Scientist: The surface our minibinder covers combines aromatic and aliphatic side chains with a run of basic ones. It belongs to an HTH myb-type domain-containing protein from Rhizophagus.

Target: MASVSIFSKEDDNLIIQYMKEFGHHRNPFTLTSSLMPKYTRKQIRQRWNEYLNPKLYHGPLGDREKNYIIELAQKHRMSKVINWKHVICDLERQFDKHYSQNQIKNYWYAN

Starting binder: QPESLYEILLRLMRRQGFGSFSAEQIESFLRIMQAEQAGDAQAIQQQEEREDQQDEEEDRRRRRRRRQ

Predicted structure:
Amino acid sequence: MASVSIFSKEDDNLIIQYMKEFGHHRNPFTLTSSLMPKYTRKQIRQRWNEYLNPKLYHGPLGDREKNYIIELAQKHRMSKVINWKHVICDLERQFDKHYSQNQIKNYWYAN
Amino acid sequence: QPESLYEILLRLMRRQGFGSFSAEQIESFLRIMQAEQAGDAQAIQQQEEREDQQDEEEDRRRRRRRRQ
């Protein structure tokens, strides 16, 4: 399932360290990428949100979560593009869990 | 009092070793810090949102291809 990652263990540890320092700022991934120019902001954000964040919820989606995802995807749809950042933000606020964006997208696009 | 981004950068330099960051990295970090202080953080977020929107459309296309 997991392919070979471009991220070294050392770089993963730096990302974790920098997110501890910058996580409360408005643009933490942009700040992190400025100190790690080998990676783009998008690459760092994806690595953090899908793998490195220690608060990630790894359990299954319940019925309440599934129903709310449908509602949120409609709420945050603009011109056929869903703003998944806002969907995840509202979902996390409602259920007090940190979700993998891929888990949420996989549910939406499979249904 | 909350620690400023400048103080955080100095602590990181001490921890990782002075000279561990190039002048370009330091300048880039300080530029982002100055944008946040000047209220330009909204413009940074708007550009990030536009890039994210494009990425989401590409991801949607990739997922449809995989299901077929």
């Amino acid at each position: 399932m997991a392919s070979v990652s471009i991220f070294s263990k050392e770089d993963d540890n730096l990302i974790i360290q920098y997110m501890k320092e910058f996580g409360h700022h408005r643009n933490p991934f942009t700040l992190t990428s400025s100190l790690m120019p080998k990676y783009t902001r998008k690459q760092i954000r994806q690595r953090w949100n899908e793998y490195l964040n220690p608060k990630l919820y790894h359990g299954p989606l319940g019925d309440r979560e599934k129903n709310y995802i449908i509602e949120l995807a409609q709420k945050h749809r603009m011109s056929k593009v869903i703003n998944w950042k806002h969907v995840i933000c509202d979902l996390e606020r409602q259920f007090d869990k940190h979700y993998s964006q891929n888990q949420i997208k996989n549910y939406w696009y499979a249904n | 009092q909350p620690e400023s981004l400048y103080e955080i950068l100095l602590r990181l330099m001490r921890r990782q070793g002075f000279g561990s960051f190039s002048a370009e990295q330091i300048e880039s970090f300080l530029r982002i810090m100055q944008a946040e202080q000047a209220g330009d953080a909204q413009a940074i977020q708007q550009q990030e949102e536009r890039e994210d929107q494009q990425d989401e459309e590409e991801d949607r296309r990739r997922r449809r291809r995989r299901r077929q």

Colleague: The 68-residue binder sets its first two helices against the greasier region and its long third helix along the basic stretch. Every structure and change in binding here is computed, not measured.

Scientist: What does R63→H do in the binder's third helix?

Colleague: Computed binding hardly moves. Histidine still rests against target Y109 but loses arginine's hydrogen bond to target N106, suggesting that bond is dispensable. The starting design remains the incumbent, the best so far and the basis of the next mutant.

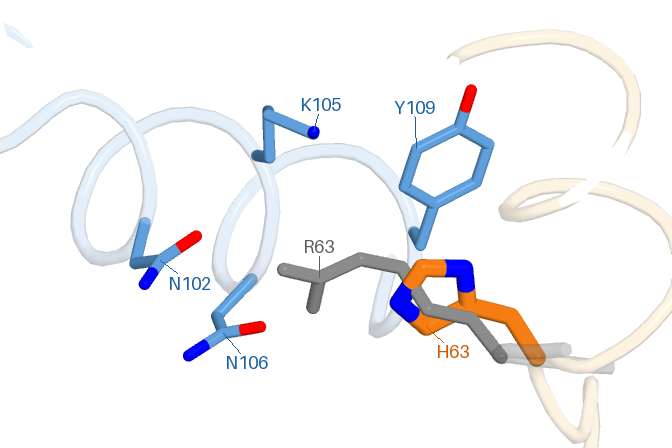
R63→H near target N102, K105, N106 and Y109, with the old side chain gray, the new orange and target residues blue. These views use one predicted model apiece and draw its polar contacts as dashes; only those that persist from model to model count as bonds in the text.

Scientist: And E49→M, in the same helix?

Colleague: Predicted binding is about the same. Glutamate only grazes target H86, and methionine finds no lasting partner. Binder D55 gains a salt bridge to target R45, but the incumbent stays.

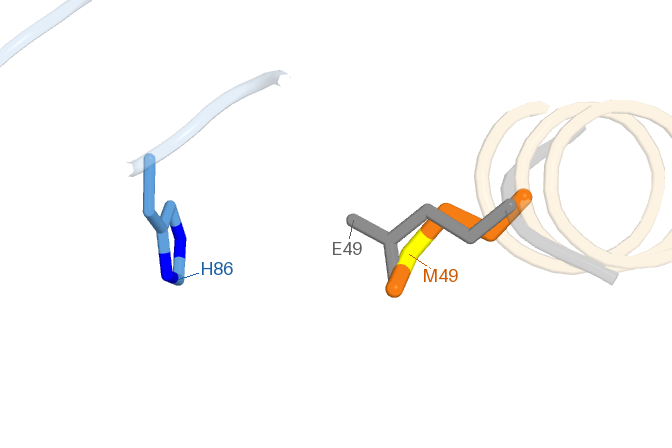
E49→M near target H86.

Scientist: What about R60→Q, farther along?

Colleague: This mutant is a better predicted binder and becomes the incumbent. Arginine lies against target Y109, whereas glutamine settles against target V81 and W84 and hydrogen-bonds to the I82 backbone. Binder R64 also gains a bond to the target's K80 backbone, while binder E56 leaves W84. A shorter, neutral amide may suit this spot, where backbone is accessible beside nonpolar side chains.

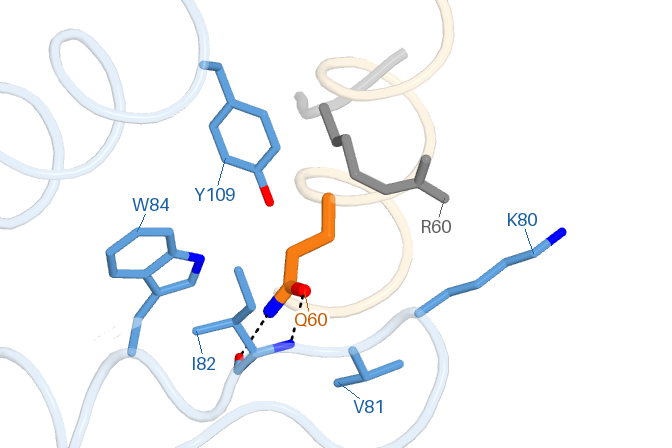
R60→Q with target K80, V81, I82, W84 and Y109.

Scientist: With Q60 in place, how does R63→Y fare?

Colleague: It comes out level in predicted binding. The incumbent's arginine hydrogen-bonds to target N102 and N106 and leans on K105 and Y109; tyrosine merely brushes Y109. Salt bridges rearrange elsewhere, possibly compensating, and the substitution is dropped.

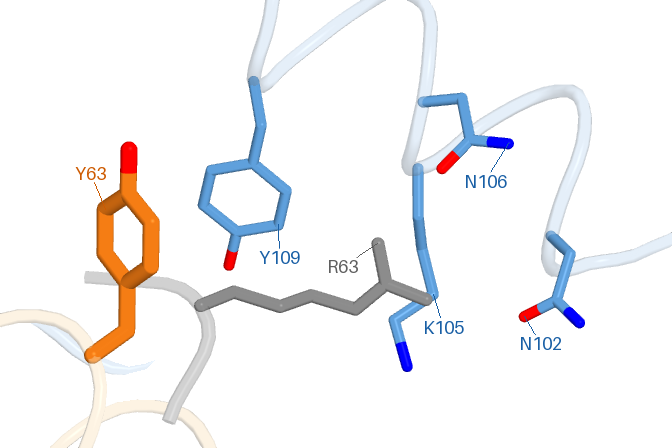
R63→Y with target N102, K105, N106 and Y109.

Scientist: And R67→L, near the binder's C-terminus?

Colleague: Computed binding holds steady. Leucine keeps the contact with target Y109, but its side chain cannot make arginine's hydrogen bonds to the backbone of target Y109 and N111. Those bonds apparently add little.

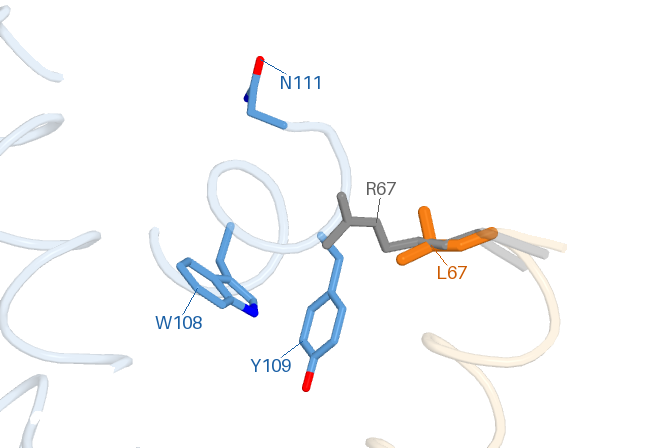
R67→L beside target W108, Y109 and N111.

Scientist: What happens with R63→L + R64→L?

Colleague: The pair makes no appreciable difference to predicted binding. The leucines touch target Y109 and K80, respectively, without the arginines' hydrogen bonds. Among other shifts, binder D59 loses its salt bridge to target K105, while binder E48 and E49 gain bridges to target R41 and K85. Neither leucine is kept.

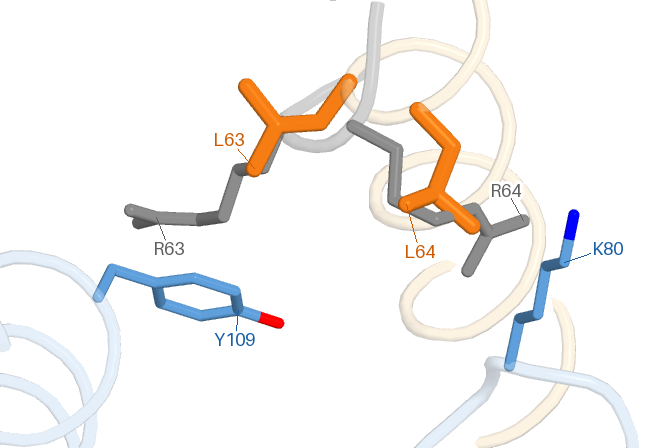
R63→L + R64→L near target K80 and Y109, with the old binder overlaid on the new pose.

Scientist: How about R67→F?

Colleague: This is an equivalent predicted binder. Like leucine, phenylalanine meets target Y109 and gives up the backbone bonds, so an aromatic ring seems to offer nothing extra. The incumbent keeps R67.

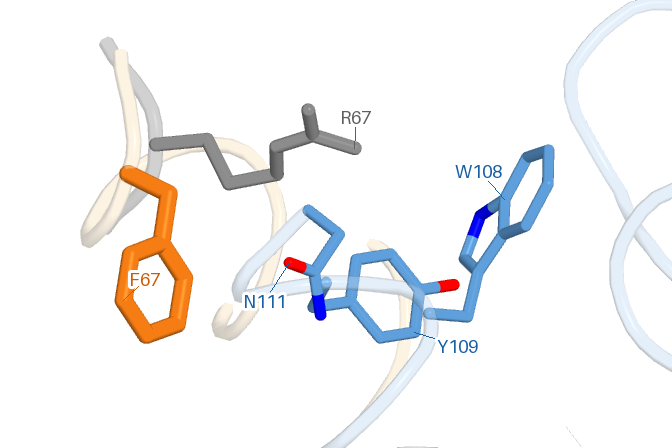
R67→F beside target W108, Y109 and N111.

Scientist: What does I44→A do, early in the third helix?

Colleague: It leaves computed binding much as it is. Isoleucine sits against target N27, which alanine scarcely reaches, and binder A41 loses touch with target R26. These loop contacts appear to bear little load.

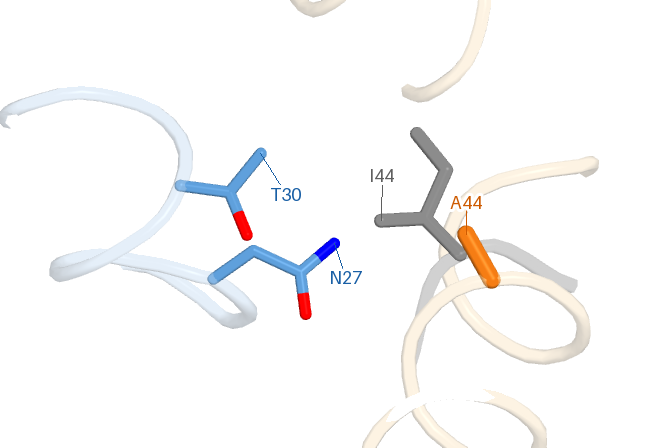
I44→A near target N27 and T30.

Scientist: And I44→L?

Colleague: Again, predicted binding is essentially unchanged. Leucine preserves the contact with target N27, and binder E48 picks up a hydrogen bond to that residue. Neither shrinking nor reshaping this side chain seems to matter, and I44 stays.

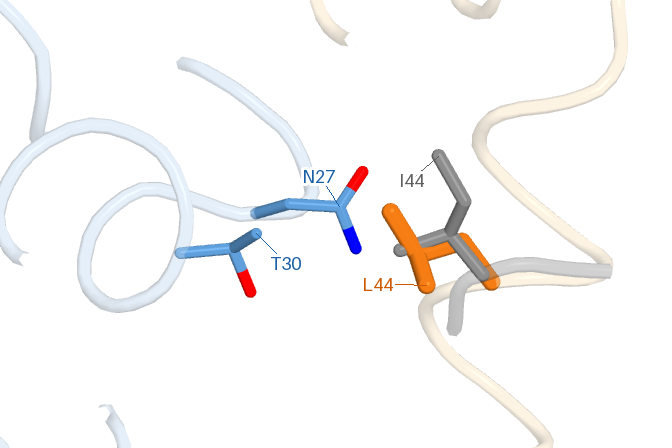
I44→L near target N27 and T30.

Scientist: What about Q16→R + R63→N, in the first and third helices?

Colleague: The mutant roughly ties the incumbent in computed binding. Arginine retains glutamine's hydrogen bond to target Y18 but not its close packing, and asparagine at 63 has no stable target contact. Neither is carried forward, and their separate effects are unresolved.

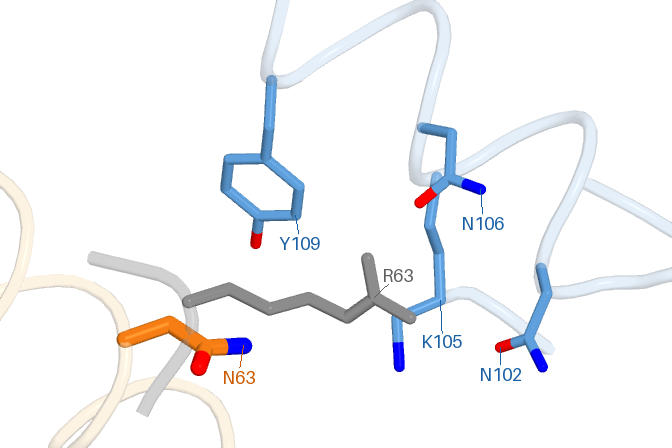
R63→N with target N102, K105, N106 and Y109.

Scientist: How does F29→V fare in the second helix?

Colleague: Predicted binding stays about level. Phenylalanine spans target F22, L31 and L35, while valine reaches only L35. New contacts from binder F21 to target Y18 and binder Q25 to target L35 may offset the missing ring. F29 remains.

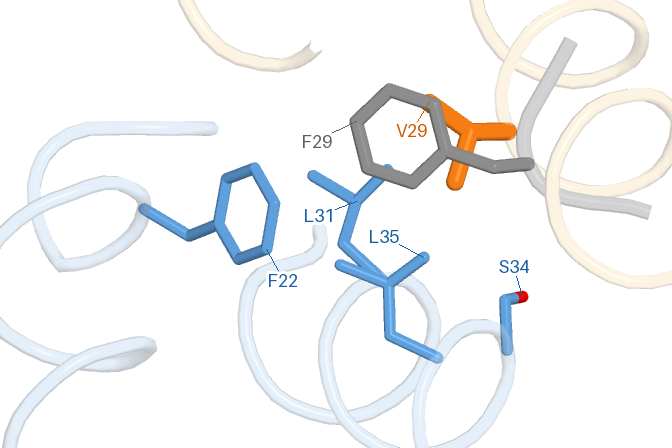
F29→V with target F22, L31, S34 and L35.

Scientist: And E48→N, back in the third helix?

Colleague: Computed binding goes up, making this the new incumbent. Asparagine keeps glutamate's hydrogen bond to target T30 and its contact with target R41, and adds a hydrogen bond to R41. An acid might seem arginine's natural partner, but E48 forms no salt bridge in the previous incumbent. The shorter amide probably fits these two partners better.

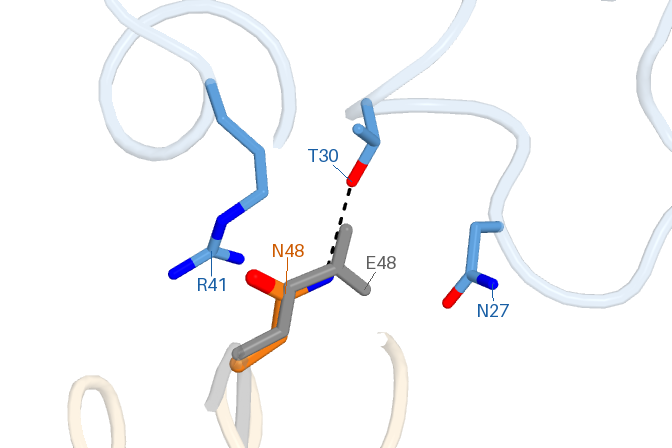
E48→N with target N27, T30 and R41.

Scientist: What does R63→H do on this background?

Colleague: Once more, predicted binding barely changes. Histidine stays against target Y109 and loses the bonds to target N102 and N106. R63 is retained, though its extensive contacts seem to overstate its importance.

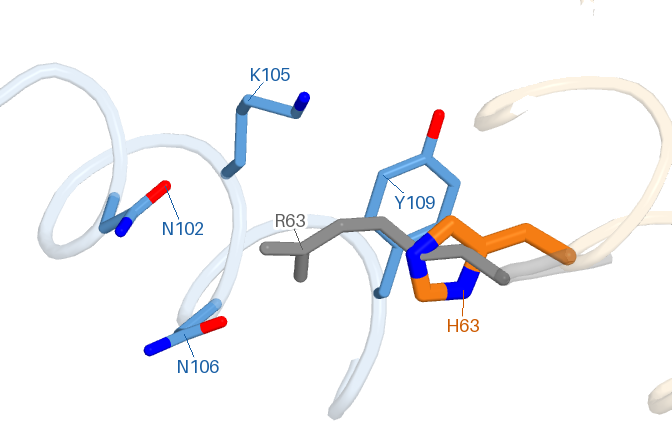
R63→H beside target N102, K105, N106 and Y109.

Scientist: What about E56→V, midway along that helix?

Colleague: That gives a poorer predicted binder, so E56 stays. Valine trades the salt bridge to target K105 for contact with target W84, while binder Q60 loses its own contact with that ring. The charge pair is the likelier cost, since Q60 also leaves W84 in mutants that fare no worse.

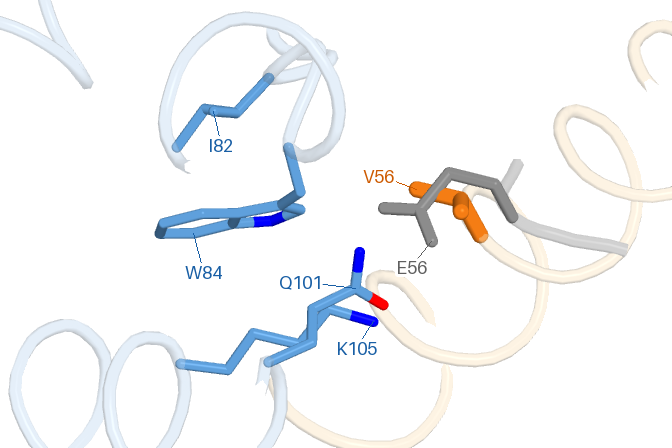
E56→V with target I82, W84, Q101 and K105.

Scientist: And R11→K + E36→Q, in the first and second helices?

Colleague: Together they make a better predicted binder, and both enter the incumbent. Lysine preserves arginine's salt bridge to target E21. Glutamate at 36 only skims target H25, N27 and L31, whereas glutamine hydrogen-bonds to N27 and the R26 backbone. Binder E3 also gains a backbone hydrogen bond with target H25. An amide can donate hydrogen bonds where a carboxylate cannot, which may explain the gain, but neither substitution appears alone, so credit goes to the pair.

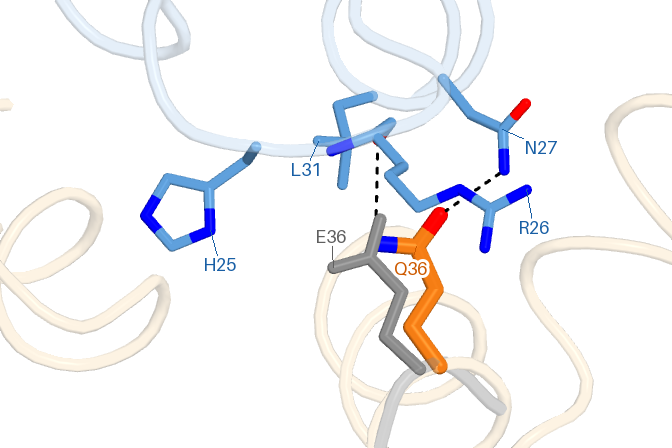
E36→Q with target H25, R26, N27 and L31.

Scientist: How does L9→T fare in the first helix?

Colleague: Computed binding goes down, and L9 is kept. Leucine only lightly touches target L35 and threonine has no persistent partner, so direct contacts explain little. However, binder L5 comes away from target F22 and H25, and binder E3 loses its bond to H25. Leucine may hold this end of the binder in position better than threonine, which is polar and less suited to helices.

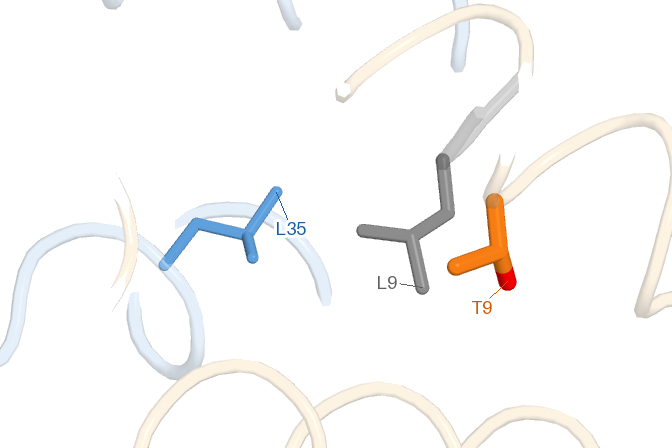
L9→T near target L35.

Scientist: Which design is best overall?

Colleague: The one carrying R11→K + E36→Q + E48→N + R60→Q, a far better predicted binder than the start, with a confidently modelled interface.

Its sequence: QPESLYEILLKLMRRQGFGSFSAEQIESFLRIMQAQQAGDAQAIQQQNEREDQQDEEEDQRRRRRRRQ

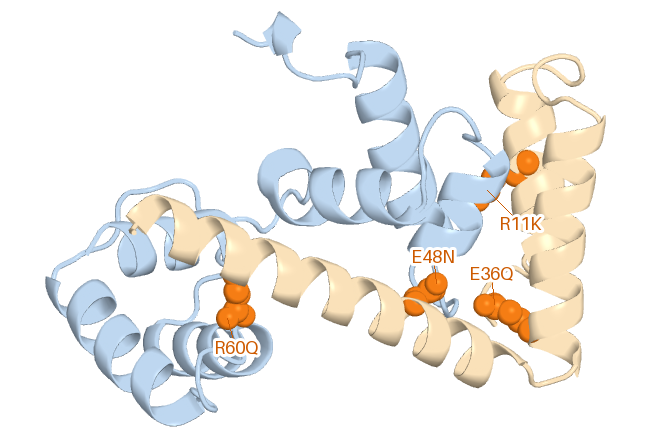
The whole final complex, with the target pale blue, the binder pale orange and side chains that differ from the start as orange spheres.

Scientist: So what does this target want from a binder?

Colleague: The predictions favor nonpolar cover for the target's Y18, F22, L31 and L35, supplied by binder L5, I8, L12, F21, F29 and I32, with L9 apparently in support. Complementary charges accompany it: binder K11 and R15 meet target E21, while binder E51, D52, D55, E56 and D59 face target R41, K42, R45 and K105. Most of these positions are never varied, so their roles rest on modelled contacts.

The predictions also favor neutral amides where hydrogen-bond partners lie within reach: binder N48 at target T30 and R41, binder Q60 at the target's I82 backbone and, introduced together with K11, binder Q36 at target R26 and N27. Binder positions 44, 63 and 67 tolerate varied side chains without benefit, and 29 tolerates valine. What the predictions discourage is exchanging the acid at 56 for a small hydrophobic residue, or making L9 small and polar just because it has so little contact with the target.